A phenylalanine on a helix marks the site on this target, an acetyltransferase from Bombilactobacillus mellifer. Acidic residues lie toward one end of that helix, with glutamines and lysines toward the other. The binder is a 69-residue minibinder. All structures and binding effects here are computed predictions, however plausible, and none is a measurement.

Target: MFISPQFVSDNLPVQLVLPDLNQAKALFAIIANHRDDLKPWMAWVTTVKSIEDEEAFLLNSQQQMYKQKLFLLTICVEGSPAGVITLYDLDFPNHHGKVSYWLSPQYQGHGIASRCLERVLAYAFNQLHLHKLQVWADAFNYKAQHVAQRMGFEHEATMKEELFFNDRYHDMEVFCYVNLAQNV

Starting binder: DDDDETREFIRRAREELDDDDSDSEDTKRLRLAIRFLEALVDGEKSRYSFSDTEDLIDLIEALLAARRQ

Modelled complex:
């Protein structure tokens, strides 16, 4: 079972918690108040128009976790939901998956994403027995690319014009982390 | 087609769900699941693009079965 104890990053208390419908109001407020900061990187931001949309996302995440198709944790900072981190696109026969996250712009720049990613990597390798994880980041999302590189991910590929959103095609940079310590 | 079958499932699920003011967790989850299955079938772009319509159908069926008890 994955439960992350509270930790401190740049004097901010942080905890990774299981998704719950009661988180939707706080998460929606962040999305609604920071659309311009979030939307350049994530196609879904414009589709979350109400608390009910965020509740449905959390409900669907719970169902997908029950079926082991994804593992989502809510990033809580100072006791309040502030973002999410997700293991997704899981391929258990080949032992790989992807990880993504978003964090309230209010809490960016404090090492929180890196510390959350570190914990999710450990869970993926030690509990889910995955061998390789990927982070996919927009070619102009330098912050996300920097986090991946700092965590020891290596650039694997550039996927040309892979996603279409915000009326343009987006190149996606792919970073990977291979678990060299894992026994198969 | 498969979309038509799924829309019929949605219609039947809604007929079985009474419209009440209950704050019951299961009733709320059922309304949410039905709404988002419909959004997927209608092709709305959403972060639920990783969702599988079969998974939402399974959830709705489980919630309906629990109500019948």

The binder's second helix meets the target from Asp53 to Leu59, the following loop reaches the target's Trp44 and Phe57, and the third helix faces its Gln63, Gln64, Lys67 and Lys69. Each mutant is built from and compared with the incumbent, the best design so far.

The predicted binding call for Y48F is no change. The binder's loop residue Tyr48 rests against the target's Phe57, and phenylalanine keeps that contact while also reaching Leu70. The hydroxyl seems dispensable at this stage, and the starting design stays the incumbent.

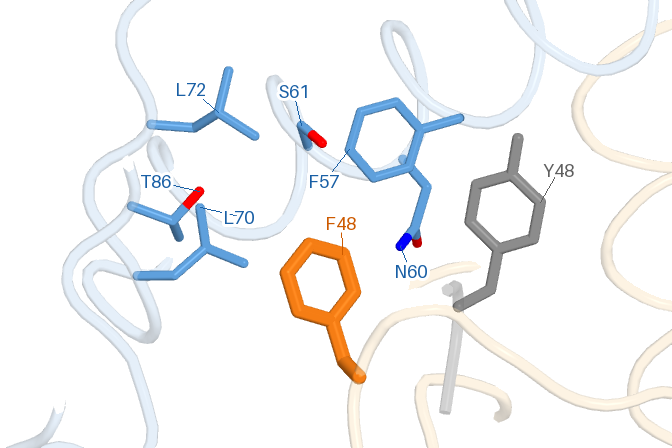
Y48F near the target's Phe57 and Leu70, with the old side chain gray, the new one orange and target residues blue. Only one of the repeated predictions is pictured each time, with dashes for its possible hydrogen bonds; some don't hold up in repeat predictions, and the text doesn't count them.

Given L32F and F50L together, the binder will likely bind far worse. Its Leu32, on the second helix, lies against the target's Glu55 and Leu59, while Phe50 in the loop only grazes the target's Gln64 and Tyr88. The mutant cannot be placed reliably. A ring may crowd position 32, but neither swap is isolated.

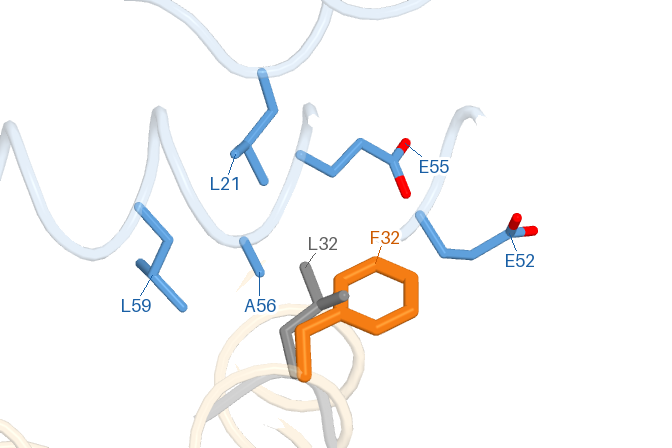
L32F overlaid on the earlier pose, near the target's Glu55, Ala56 and Leu59.

Introducing Y48V with D58W lowers predicted affinity. The pair removes the binder's ring beside the target's Phe57, along with the third-helix carboxylate that pairs with the target's Lys67. Either loss could matter, and the mutant's pose is too uncertain to tell.

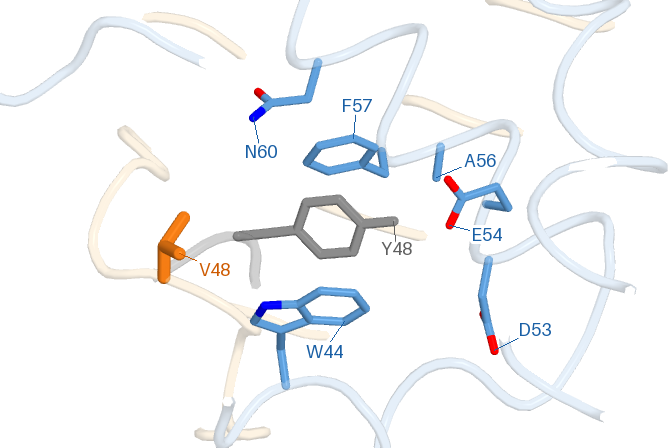
Y48V overlaid on the earlier pose, near the target's Trp44 and Phe57.

Think of F36Y as a large upgrade to modelled binding. The binder's Phe36, on the second helix, touches the target's Ala56, whereas tyrosine also reaches Phe57 and Asn60. The longer, polar-tipped side chain probably suits this partly polar patch. The target's Asn60 also switches its hydrogen bond from the binder's Ser51 to Asp52. This mutant becomes the incumbent.

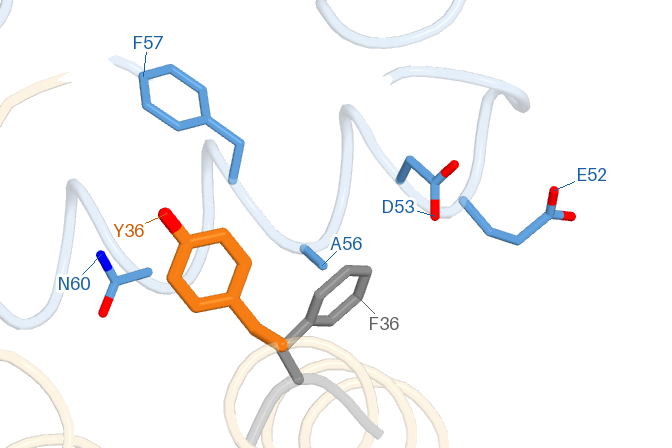
F36Y beside the target's Ala56, Phe57 and Asn60.

Per the modelling, L32S with E44Q appears to compromise binding severely. The binder's Leu32 now covers the target's Leu21, Glu55 and Ala56, of which serine retains only Ala56, and the binder's Lys28 loses its salt bridge to Glu55. Loop position 44 goes from brushing the target's Thr47 to no lasting contact. Lost hydrophobic cover is the likelier cause, though the swaps are not separated.

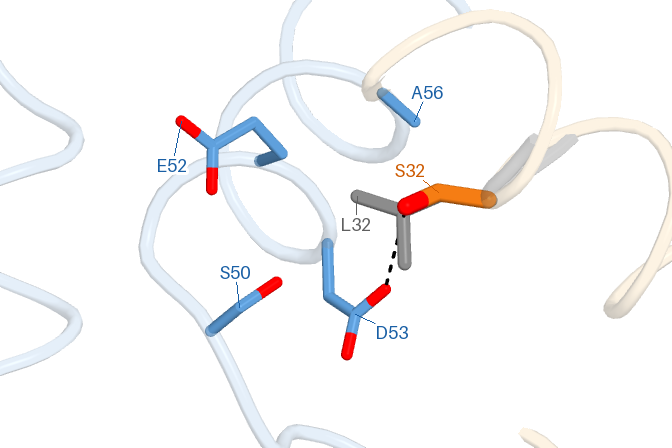
L32S near the target's Glu52, Asp53 and Ala56, with the old binder overlaid.

The computed call for R47V is a large loss. The binder's loop residue Arg47 lies along the target's Trp44 and Phe57 and forms a salt bridge with Glu54. Valine, short and uncharged, does neither job, and the binder shifts position.

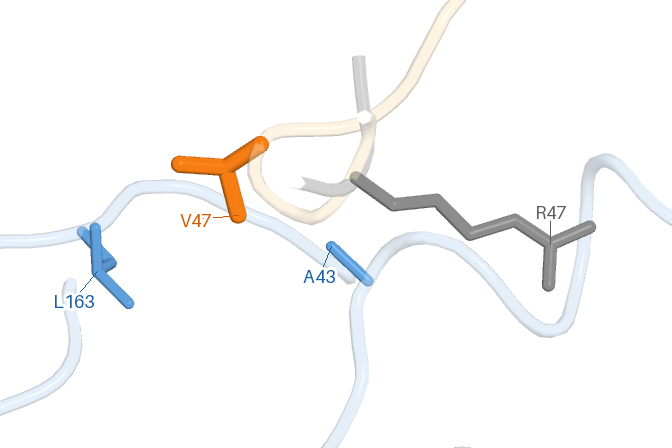
R47V near the target's Ala43 and Leu163, with the old binder overlaid.

If the binder is given K28H and R47V, it is expected to bind worse. Valine again makes none of arginine's contacts, and histidine on the second helix trades a salt bridge to the target's Glu55 for a hydrogen bond. The drop is milder than with R47V alone, perhaps because the binder's Arg29 now reaches the target's Leu21 and Gln62.

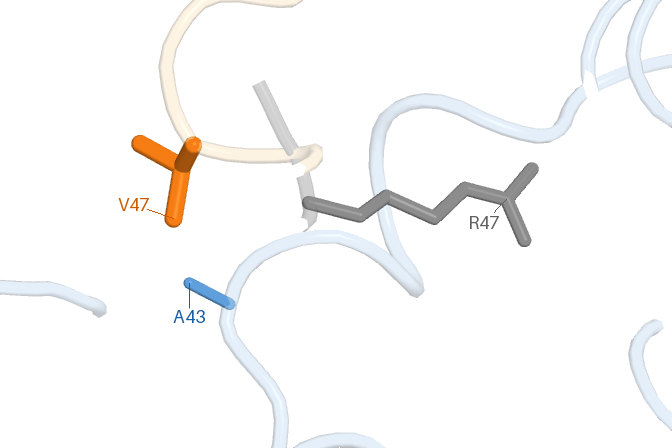
R47V near the target's Ala43, with the old binder overlaid.

Introducing F50G raises predicted affinity. The binder's Phe50 only skims the target's Asp89 in the incumbent, and glycine has no lasting contact. Nothing new forms, so the contacts do not explain the gain, though the loop may settle more easily without the ring. The mutant takes over as incumbent.

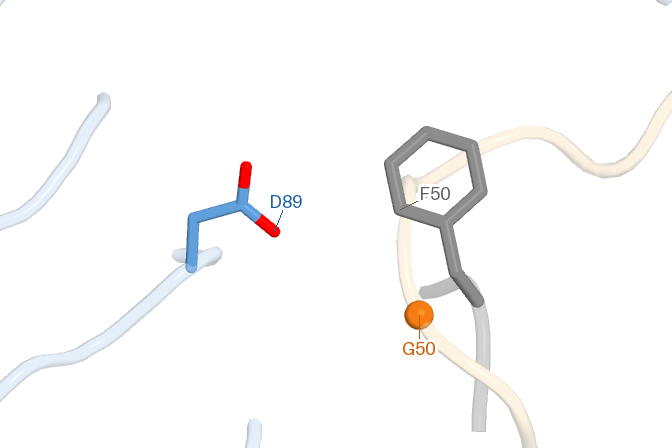
F50G near the target's Asp89.

Think of D52L as a steep downgrade in the model. The binder's loop residue Asp52 hydrogen-bonds to the target's Asn60 and sits against both it and Gln64. Leucine keeps only the Gln64 contact and is probably a poor match for these polar amides.

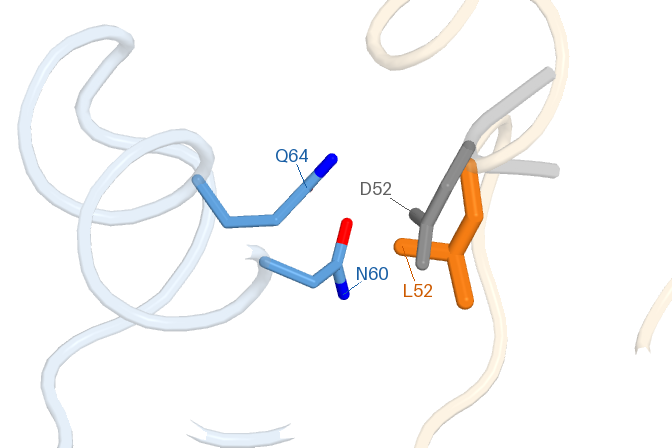
D52L beside the target's Asn60 and Gln64.

By the prediction, the reversion Y36F appears to weaken binding sharply. Phenylalanine still touches the target's Ala56 and Asn60 but loses Phe57, and the binder's Asp52 leaves Asn60 for the target's Lys69. Tyrosine's hydroxyl has no evident hydrogen bond, so its advantage may lie in reach.

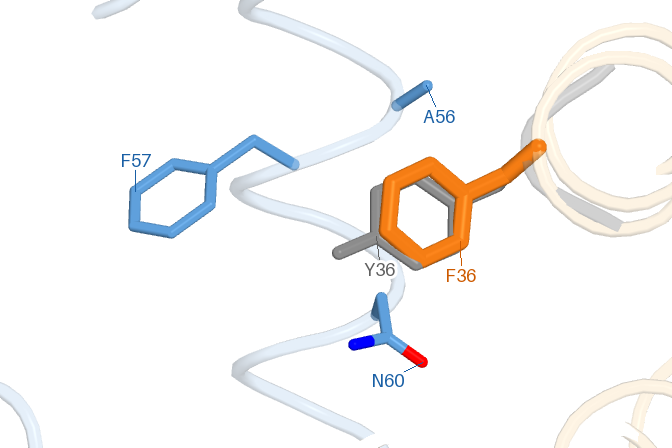
Y36F beside the target's Ala56, Phe57 and Asn60.

The modelled call for K45P with S51I, both in the loop, is a gain. The binder's Lys45 touches the target's Ala43 and hydrogen-bonds to the backbone of Phe164. Proline gives up that bond but nestles against Ala43, Trp44 and Thr47, and may stiffen the loop. Isoleucine reaches the target's Gln64, where serine had no regular partner, and the binder's Asp52 trades Asn60 for a salt bridge with Lys69. Both swaps enter the incumbent, with the credit undivided.

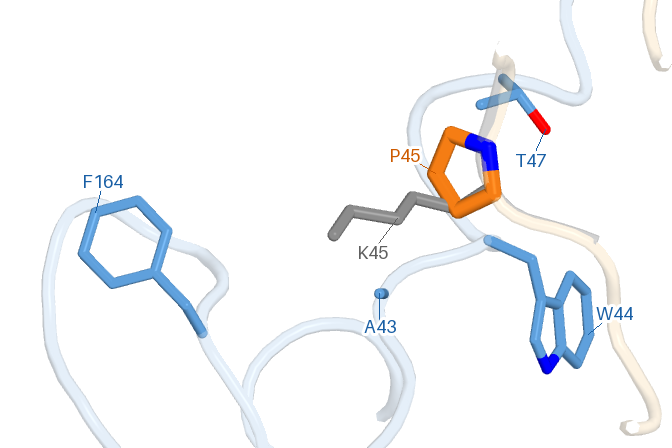
K45P among the target's Ala43, Trp44, Thr47 and Phe164.

With D1S and S22D, the binder will likely bind no differently. Neither loop position holds a contact with the target before or after, and the incumbent stands.

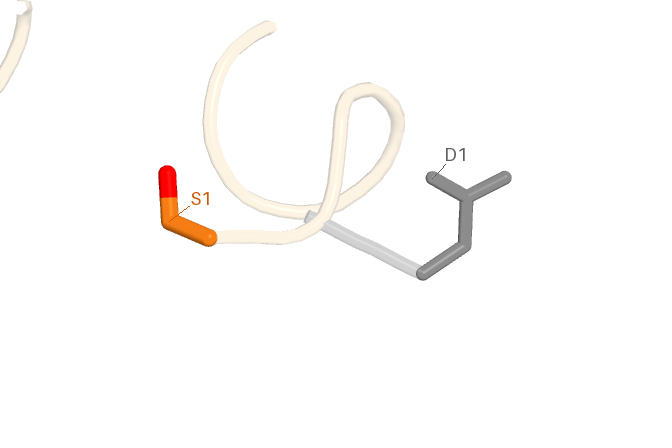
D1S with the old binder overlaid and no target residue close enough to draw.

Introducing R47N greatly decreases computed affinity. Asparagine preserves the contacts with the target's Trp44 and Phe57 but not the salt bridge to Glu54. Taken with the valine mutants, this suggests that the binder needs arginine's charge and length here.

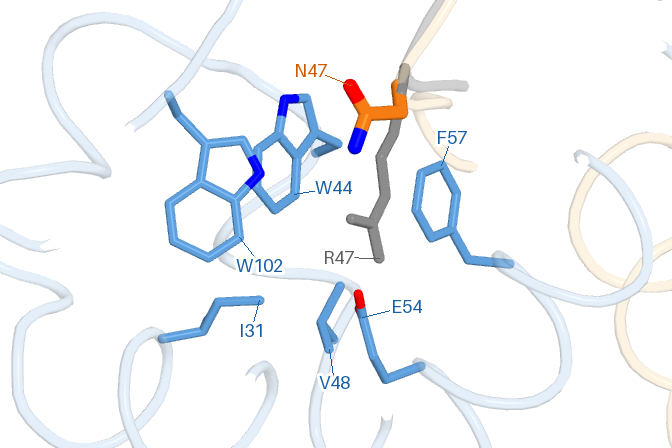
R47N near the target's Trp44, Glu54 and Phe57.

Think of S46Q with A62E as neutral for predicted binding. The binder's loop position 46 only brushes the target's Trp44 with either side chain, and position 62 on the third helix stays out of the interface. Neither swap is kept.

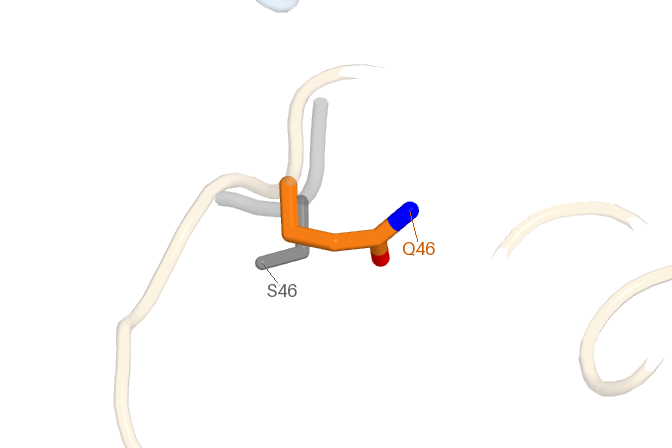
S46Q, with no target residue close enough to draw.

Per the calculation, A62E alone appears to be neutral. The glutamate finds no partner on the target. As in the previous mutant, the binder's Ile51 slips off the target's Gln64 at no apparent cost, and the incumbent is unchanged.

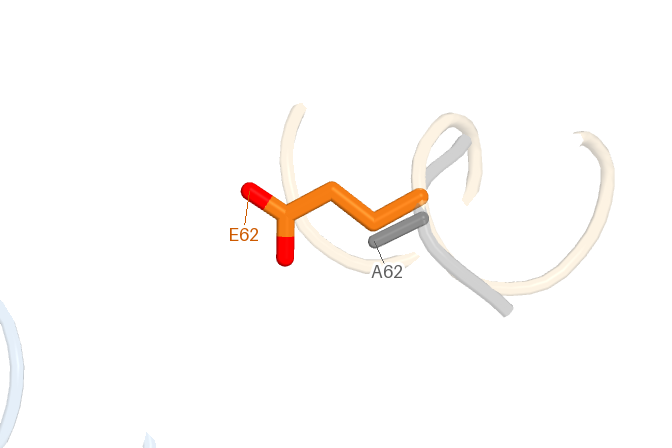
A62E, with no target residue close enough to draw.

The predicted call for R29F with Y36H is a heavy loss. On the binder's second helix, Arg29 leans on the target's Leu59, and Tyr36 spans Ala56, Phe57 and Asn60. No trustworthy pose emerges for the mutant. Histidine's shorter reach would fit the Y36F result, but R29F may contribute.

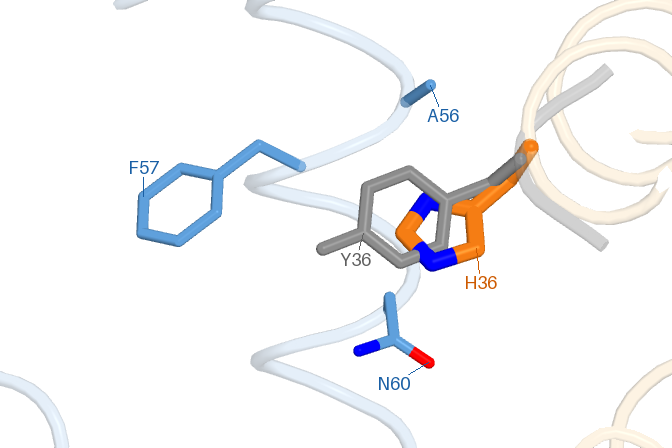
Y36H overlaid on the earlier pose, near the target's Ala56, Phe57 and Asn60.

The best design overall carries F36Y, K45P, F50G and S51I. It is predicted to bind far better than the starting binder, with a confidently modelled interface.

Final binder: DDDDETREFIRRAREELDDDDSDSEDTKRLRLAIRYLEALVDGEPSRYSGIDTEDLIDLIEALLAARRQ

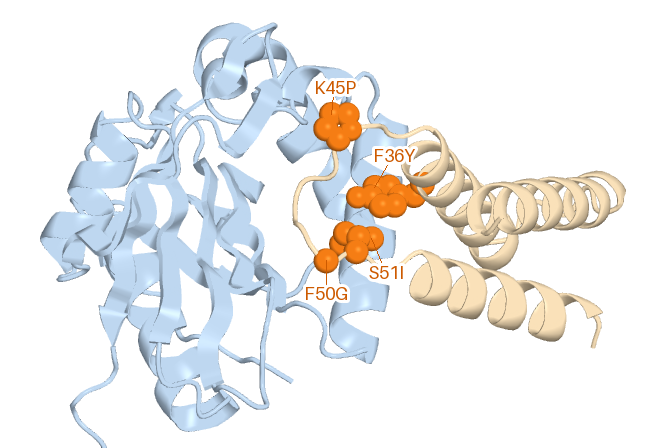
The final complex, target pale blue and binder pale orange, with side chains changed from the start as orange spheres.

The predictions favor a binder that surrounds the target's Phe57. The best-supported choices are tyrosine at binder position 36, spanning Ala56, Phe57 and Asn60, and arginine at 47, lying along Trp44 and Phe57 while pairing with Glu54. An aromatic ring at 48 completes the group. In the final model that tyrosine also reaches the target's Leu70, Leu72 and Tyr88 and hydrogen-bonds to Thr86. Leucine at 32 looks preferable, though it is only tested in double mutants. In the loop, glycine is favored over phenylalanine at 50, and Pro45 with Ile51 helps as a pair.

Complementary charges frame this core. The binder's Lys28 and Arg35 meet the target's Glu55 and Asp53, while its Asp52, Asp55 and Asp58 meet Lys67 and Lys69. The predictions argue against shorter rings at 36, short neutral residues at 47 and leucine in place of Asp52, and the swaps tried at the peripheral positions 1, 22, 46 and 62 offer no expected gain.